Tuning a minibinder against a NUDIX hydrolase

The target, a NUDIX hydrolase from Actinomycetota: MAITNDAGKRLSDYPRPSVAVDTAVLTVSGDELCILVVAHYKAPGYDWALPGTFLHEGERLADAVLRSLREKAHVSGRQPKQLHVFDEPRRDPRGWVLSVAHVDVVPLEELEQALATDGVKLLPVAARVPDLPYDHPAIIAKAMERARAAYRSEPDPGGLLTGAFTLRDLRMVHQAVMGEELQRDTFRRLMEPQLVPTGEMTDGARGRPSRLFRRPR

The starting design, a 65-residue minibinder: MTPEQRQIIIKEIERLNRHLRWAQRQAKKNATDEVLDEIIDISSMILALVAALKNDDPSLVPDLQ

A model of the two together, with the target as the first chain:
Amino acid sequence: MAITNDAGKRLSDYPRPSVAVDTAVLTVSGDELCILVVAHYKAPGYDWALPGTFLHEGERLADAVLRSLREKAHVSGRQPKQLHVFDEPRRDPRGWVLSVAHVDVVPLEELEQALATDGVKLLPVAARVPDLPYDHPAIIAKAMERARAAYRSEPDPGGLLTGAFTLRDLRMVHQAVMGEELQRDTFRRLMEPQLVPTGEMTDGARGRPSRLFRRPR
Amino acid sequence: MTPEQRQIIIKEIERLNRHLRWAQRQAKKNATDEVLDEIIDISSMILALVAALKNDDPSLVPDLQ
């Protein structure tokens, strides 16, 4: 006779959900915040969804995320952060599925090869979160909230600008992420003390030369 | 079956044909087991939808709700 705990039940007596990972890959393209979506045929009436997969037995969640990004989105070399567990019982009409959602803010240039692939594209999210299957709109909304919270106080924490940049470059990226106009002088006072001056200037080909900065290490 | 159900089925066939074309292009580049399984799955879904239309029987595709 097996030893039992917890009302005389074994672990196998508890019904088990499938566990999915879904990843909100955010970027800025054309001065607006965008979400990466992939071709997805399994949701009737929908062509696109967040890149995702089901967790395999013995697999860690972070590894399932990387596998999904590589296989579905053709994205590699990233380390998305865990965002939230989405656990509405009927979020997936196929059955009882939890999603351990993840988020990553990725420079557009790192997505260029992926975006050249059939079945991978960007959707703008600044005006309205797109209509997508399951609870993917809720995942995107949560990811945007997380990214915006980080962008409110810290200069380009997602690394959307590569190399040296001007305060105007930084403000434009922050405006795109925030989805609202940012005041030049207020932004400068908040962000400039947190930046590392390079000592270099733009070359002045159009307008005044501007100082170049880098994020702190 | 109702005209609304028939229209839904026809739209689903069109949608799945788009995905079939995308998967076939991926198979042309690299016919992994995963891509071939996807093609099999999509083809089976299309077949079930066509059978429902042919037989005027929406119960042949219960997942359409």

The site consists mostly of loops. It spans target residues A39 to W48, including aromatic Y41 and acidic D47, along with T117 and D118 in another loop and E71 on a helix. The binder's first helix lays E12, R15, R18, H19, W22 and R25 along this surface, while its second sets E38, D41, I42 and M45 against target Y41. All structures and effects on binding here are a prediction model's estimates, presumably sensible but not measured.

1. R25M with D41Y gives a poorer predicted binder than the start. On the first helix, methionine cannot keep R25's salt bridge to target D118. On the second, the new tyrosine still touches target Y41 but loses the aspartate's hydrogen bond, and binder R15 and M45 stop packing against that target ring. Either mutation could be responsible.

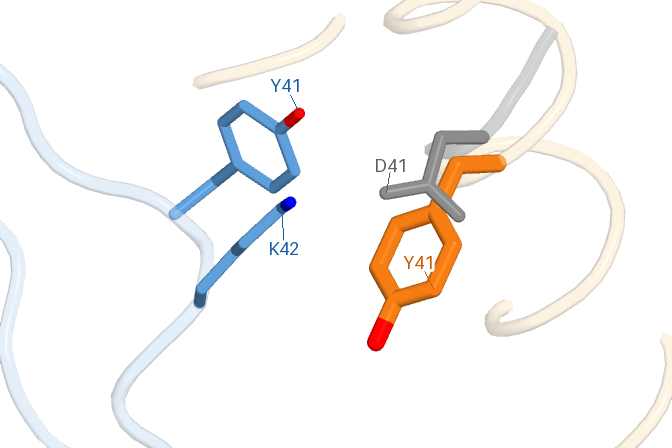
D41Y beside target Y41 and K42, with the old side chain gray, the new one orange and target residues blue. Dashes in these pictures mark polar contacts in a single prediction; the discussion ignores those that don't recur across predictions.

2. With R15E and M45I, predicted affinity decreases sharply. In the start, binder R15 lies along the target loop and hydrogen-bonds to the backbone of Y41 and Y46, while binder M45 rests on target Y41. The model cannot place the variant reliably. Glutamate probably fits badly because it cannot donate those bonds and brings negative charge near target D47.

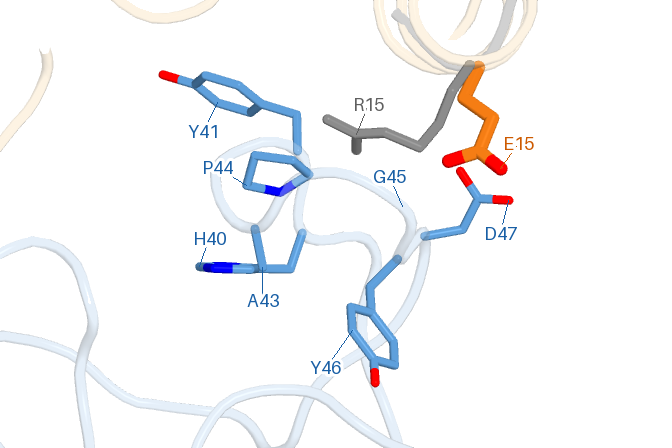
R15E overlaid on the starting pose, with target H40, Y41 and A43 to D47.

3. I10E and R15S are predicted to be highly damaging, leaving the binder's position uncertain. Binder I10 has no steady contact with the target, so suspicion falls on position 15, where serine is likely too short to reach along the loop as arginine does.

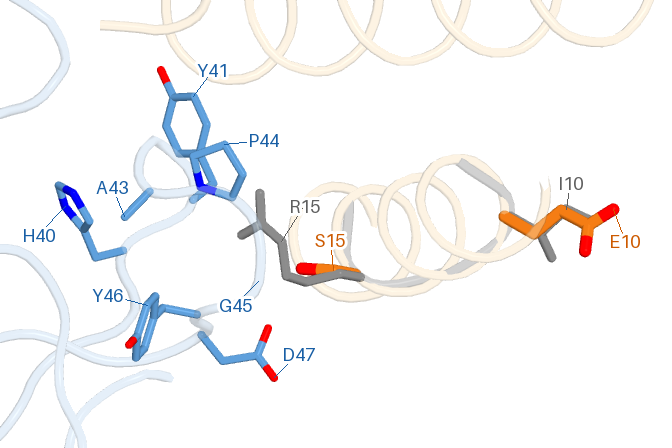
R15S and I10E superimposed on the starting pose, near target Y41, Y46 and D47.

4. K28A and N30K are predicted to be tolerated, with little change either way. These positions, late in the binder's first helix and in the following loop, make no consistent target contact before or after. The start remains the current lead.

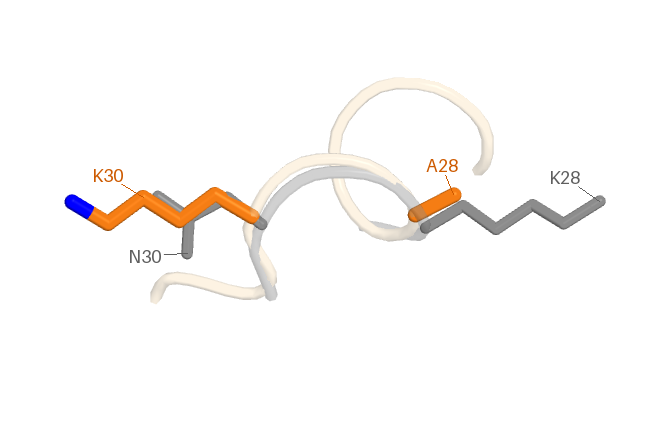
K28A and N30K, with no target residue near enough to draw.

5. With I42L and D63M, predicted affinity increases. Leucine on the second helix sits against target Y41 just as isoleucine does. In the binder's tail, D63 has no steady partner, whereas methionine reaches target P44, whose nonpolar ring suits a greasy side chain. That new contact is a plausible source of the gain, and both mutations enter the current lead.

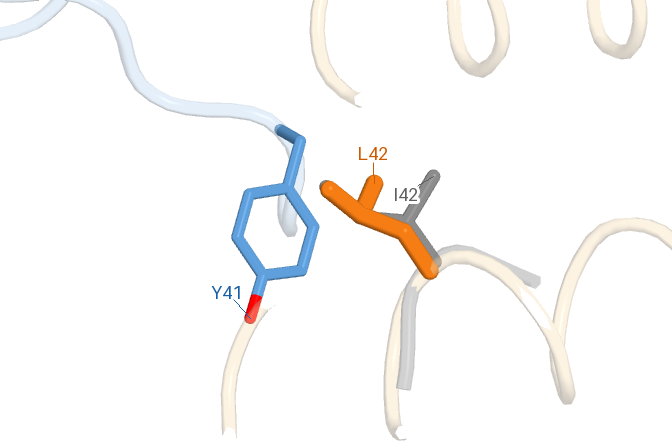
I42L next to target Y41.

6. Q26R with L42I makes a better predicted binder. Position 42 returns to isoleucine and still leans on target Y41, while neither side chain at position 26, on the first helix, holds a steady contact in this comparison. The contacts do not explain the gain. The current lead now carries R26 and M63, with I42 restored.

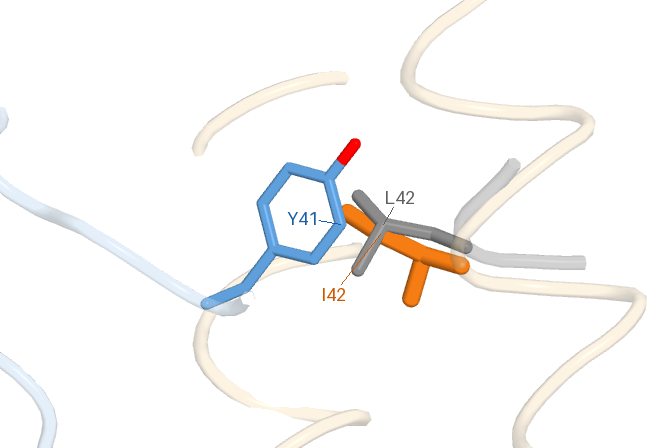
L42I next to target Y41.

7. After I10E, E34L and L47A, the modelled interaction gets stronger. Binder E34, on the second helix, puts a negative charge close to target E71. Leucine packs against that residue instead, probably relieving repulsion. Binder positions 10 and 47 do not engage the target, though indirect effects remain possible. All three mutations are carried forward, and the presence of I10E here points further to R15S as the problem in trial 3.

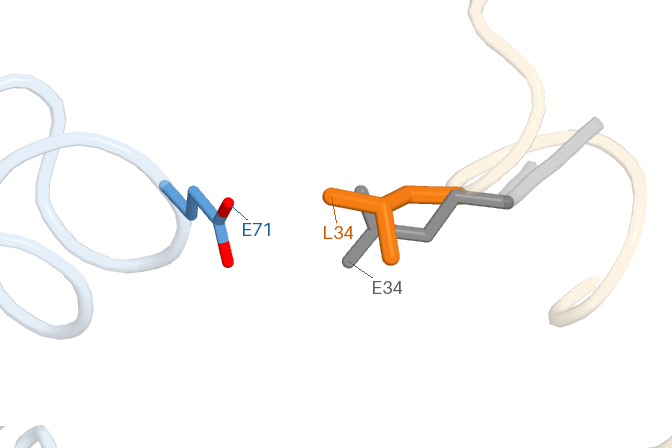
E34L beside target E71.

8. L16H, H19M and R25S leave the design far less likely to bind, by the model, which finds no dependable pose. In the current lead, H19 nestles among target A39, H40, Y41 and D47 and hydrogen-bonds to D47. Binder R25 pairs with target D118, and L16 only grazes target Y41. Methionine cannot supply the histidine's bond, nor serine the arginine's charge, so several losses may add up.

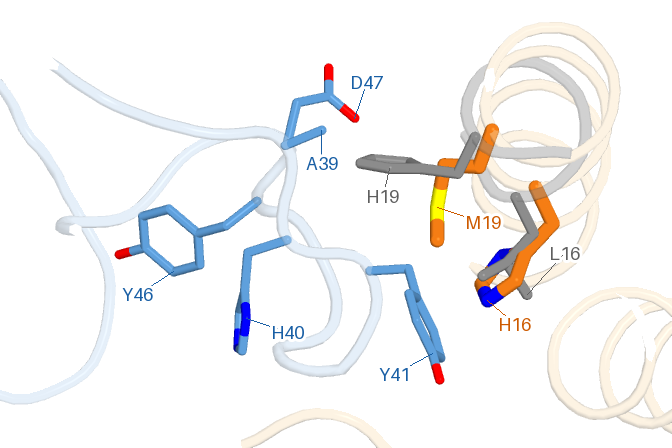
H19M and L16H overlaid on the current lead's pose, with target A39 to Y41, Y46 and D47.

9. E12L and L34H lower predicted affinity. Binder E12 rests on target P44 and hydrogen-bonds to the backbone of G45, whereas leucine merely brushes P44. Binder R15 also shifts, trading its packing along target P44 to Y46 for new polar contacts. Histidine at 34 touches target K72 as well as E71, so the disturbance around position 12 seems the likelier cause.

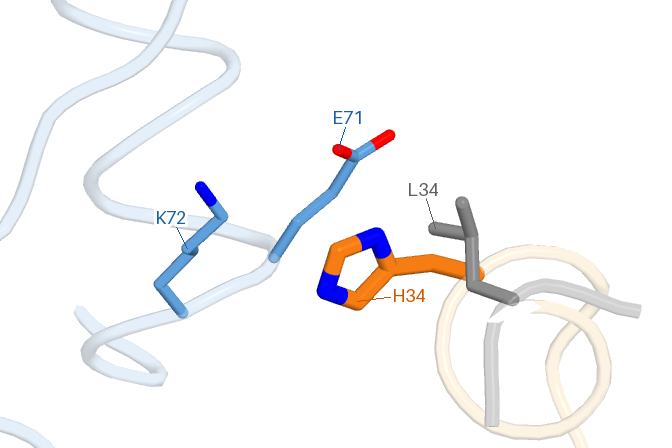
L34H with target E71 and K72.

10. Pairing E12L with W22I yields a poorer predicted binder. The bond to target G45 disappears again, and binder R15 shifts in the same way, which ties that movement to the shared E12L. Tryptophan at 22 spans target A39 and W48; the smaller isoleucine keeps A39 but exchanges W48 for D118, a less natural partner for a hydrocarbon.

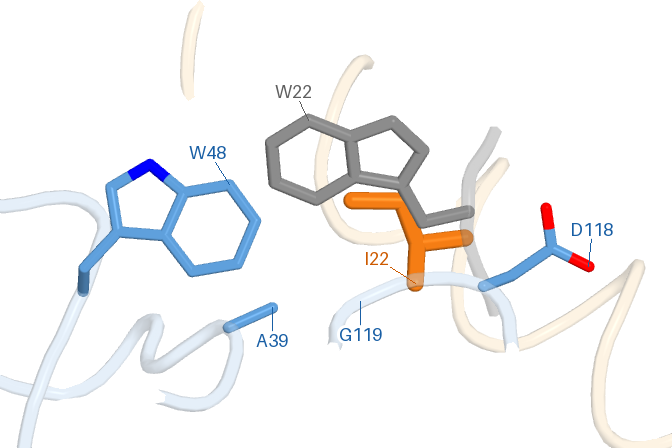
W22I among target A39, W48, D118 and G119.

11. With R15M, L34Q and I42V, the modelled interaction gets much weaker, and no trustworthy pose emerges. Methionine is long but lacks the arginine group that bonds to the target backbone. On the second helix, polar glutamine and smaller valine may also erode packing against target E71 and Y41, respectively.

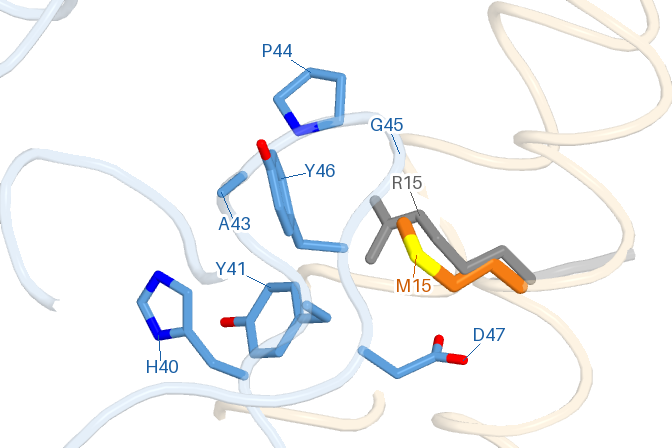
R15M superimposed on the current lead's pose, with target H40, Y41 and A43 to D47.

12. E12Q, R18K and M63F are predicted to be damaging. Much survives: lysine keeps the salt bridge to target D47, and both glutamine and phenylalanine still touch target P44. However, position 12 loses its hydrogen bond to target G45, and binder R15 leaves P44 and gains a salt bridge to D47. Even similar side chains seem able to unsettle the fit along this loop.

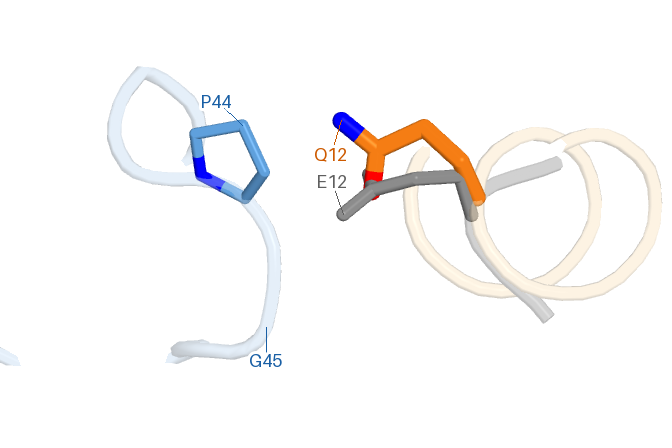
E12Q beside target P44 and G45.

13. H19Y with R25L causes a large drop in predicted affinity. Tyrosine still meets target Y41 and bonds to the backbone of D47, but gives up histidine's contacts with A39 and H40. Leucine abandons the salt bridge to target D118. Binder W22 also loses target W48, and L34 loses target E71, perhaps because the larger ring displaces the binder.

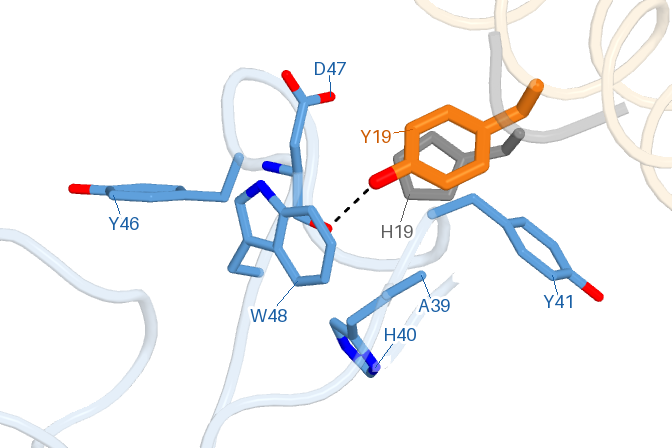
H19Y among target A39 to Y41 and Y46 to W48.

14. E12N and R18Q make a much poorer predicted binder. The shorter asparagine only skims target P44 and G45, and neutral glutamine loses the salt bridge to target D47. Binder R15 sheds much of its loop packing, and new contacts from L16, W22 and R26 do not compensate. The milder decline in trial 12, with lysine at 18, suggests that positive charge matters there.

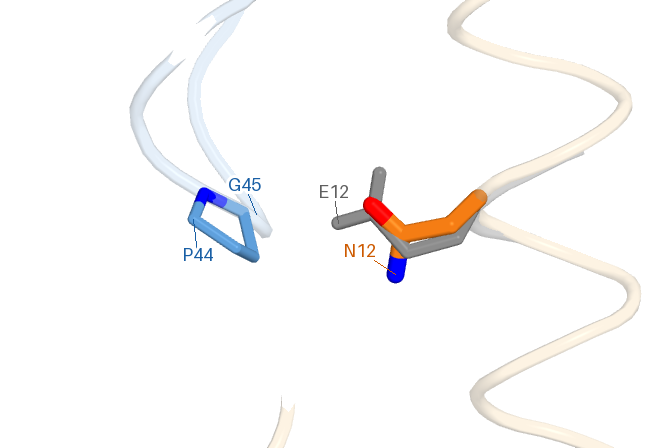
E12N beside target P44 and G45.

15. With R15M and H19Q, the model considers binding far less likely and cannot settle on an arrangement. The original side chains sit a helical turn apart and together cover much of the target loop. Methionine removes arginine's hydrogen-bond donors, while glutamine, though polar, may not reproduce the packing of histidine's flat ring.

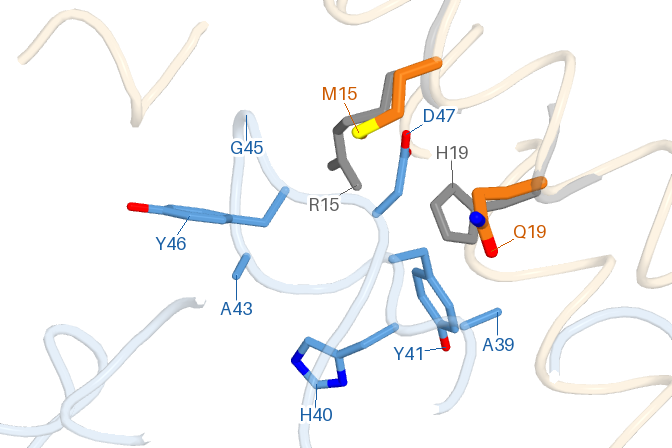
H19Q and R15M overlaid on the current lead's pose, near target A39 to Y41 and G45 to D47.

16. H19P, D41Y and M63Y are predicted to be severely damaging, with no pose reliable enough to read. Proline cannot make histidine's bond to target D47 and probably distorts the first helix. The tyrosines replace an aspartate bonded to target Y41 and a methionine resting on target P44, so the blame may be shared.

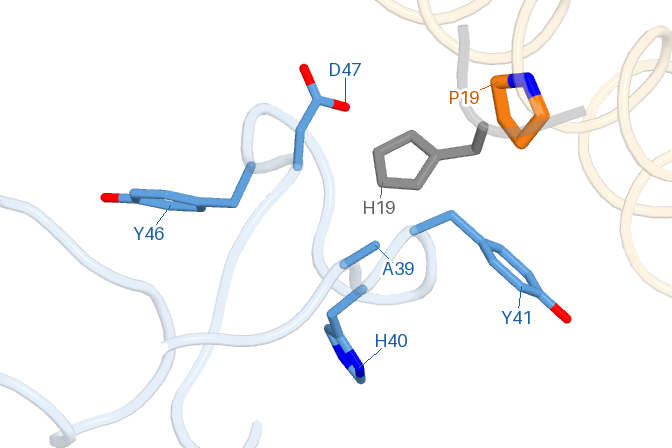
H19P with target A39 to Y41, Y46 and D47.

17. L16Y, H19R and R26Q greatly weaken the modelled interaction, and the binder's placement becomes uncertain. Arginine could in principle pair with target D47, but may be too long for histidine's niche. Tyrosine at 16 adds bulk near target Y41, and glutamine replaces R26, which in the current lead lies against target D118.

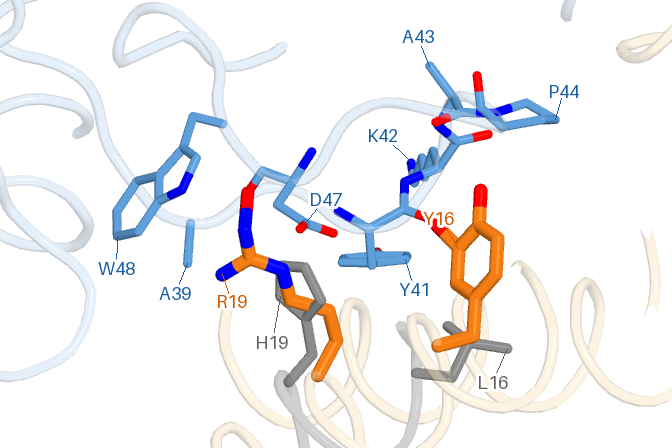
H19R and L16Y near target A39, Y41, D47 and W48.

The best design is the one from trial 7, a far better predicted binder than the start. It carries I10E, Q26R, E34L, L47A and D63M: MTPEQRQIIEKEIERLNRHLRWAQRRAKKNATDLVLDEIIDISSMIAALVAALKNDDPSLVPMLQ

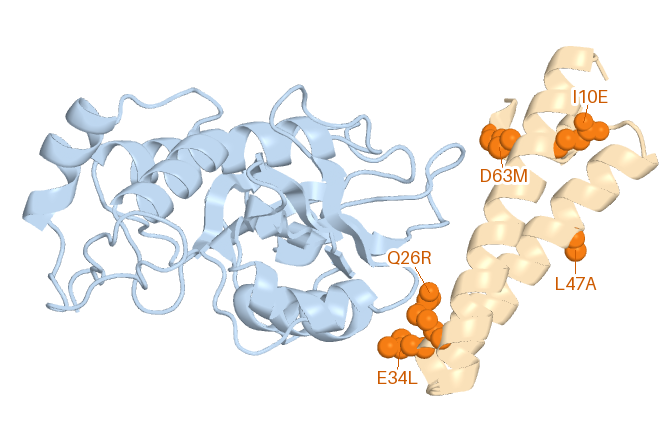
The final complex, with the target pale blue, the binder pale orange and side chains that differ from the start as orange spheres.

Against this target, the predictions favor a helix that presents arginine at 15 to the loop's backbone and histidine at 19 to the niche formed by target A39, H40, Y41 and D47. Every variant replacing either fares much worse, although always alongside other mutations. Around them, the model prefers glutamate at 12 for target G45, arginine at 18 and 25 for target D47 and D118, and tryptophan at 22 for target A39 and W48.

On the second helix, the favored design surrounds target Y41 with E38, I42, M45 and a hydrogen-bonding D41. Leucine at 34 against target E71, methionine at 63 against target P44 and arginine at 26 near target D118 each accompany a predicted gain, though none is tested alone. The predictions argue against placing acids beside the target's acids, stripping the charge from salt bridges, and replacing the side chains that hydrogen-bond to the loop, even with similar ones.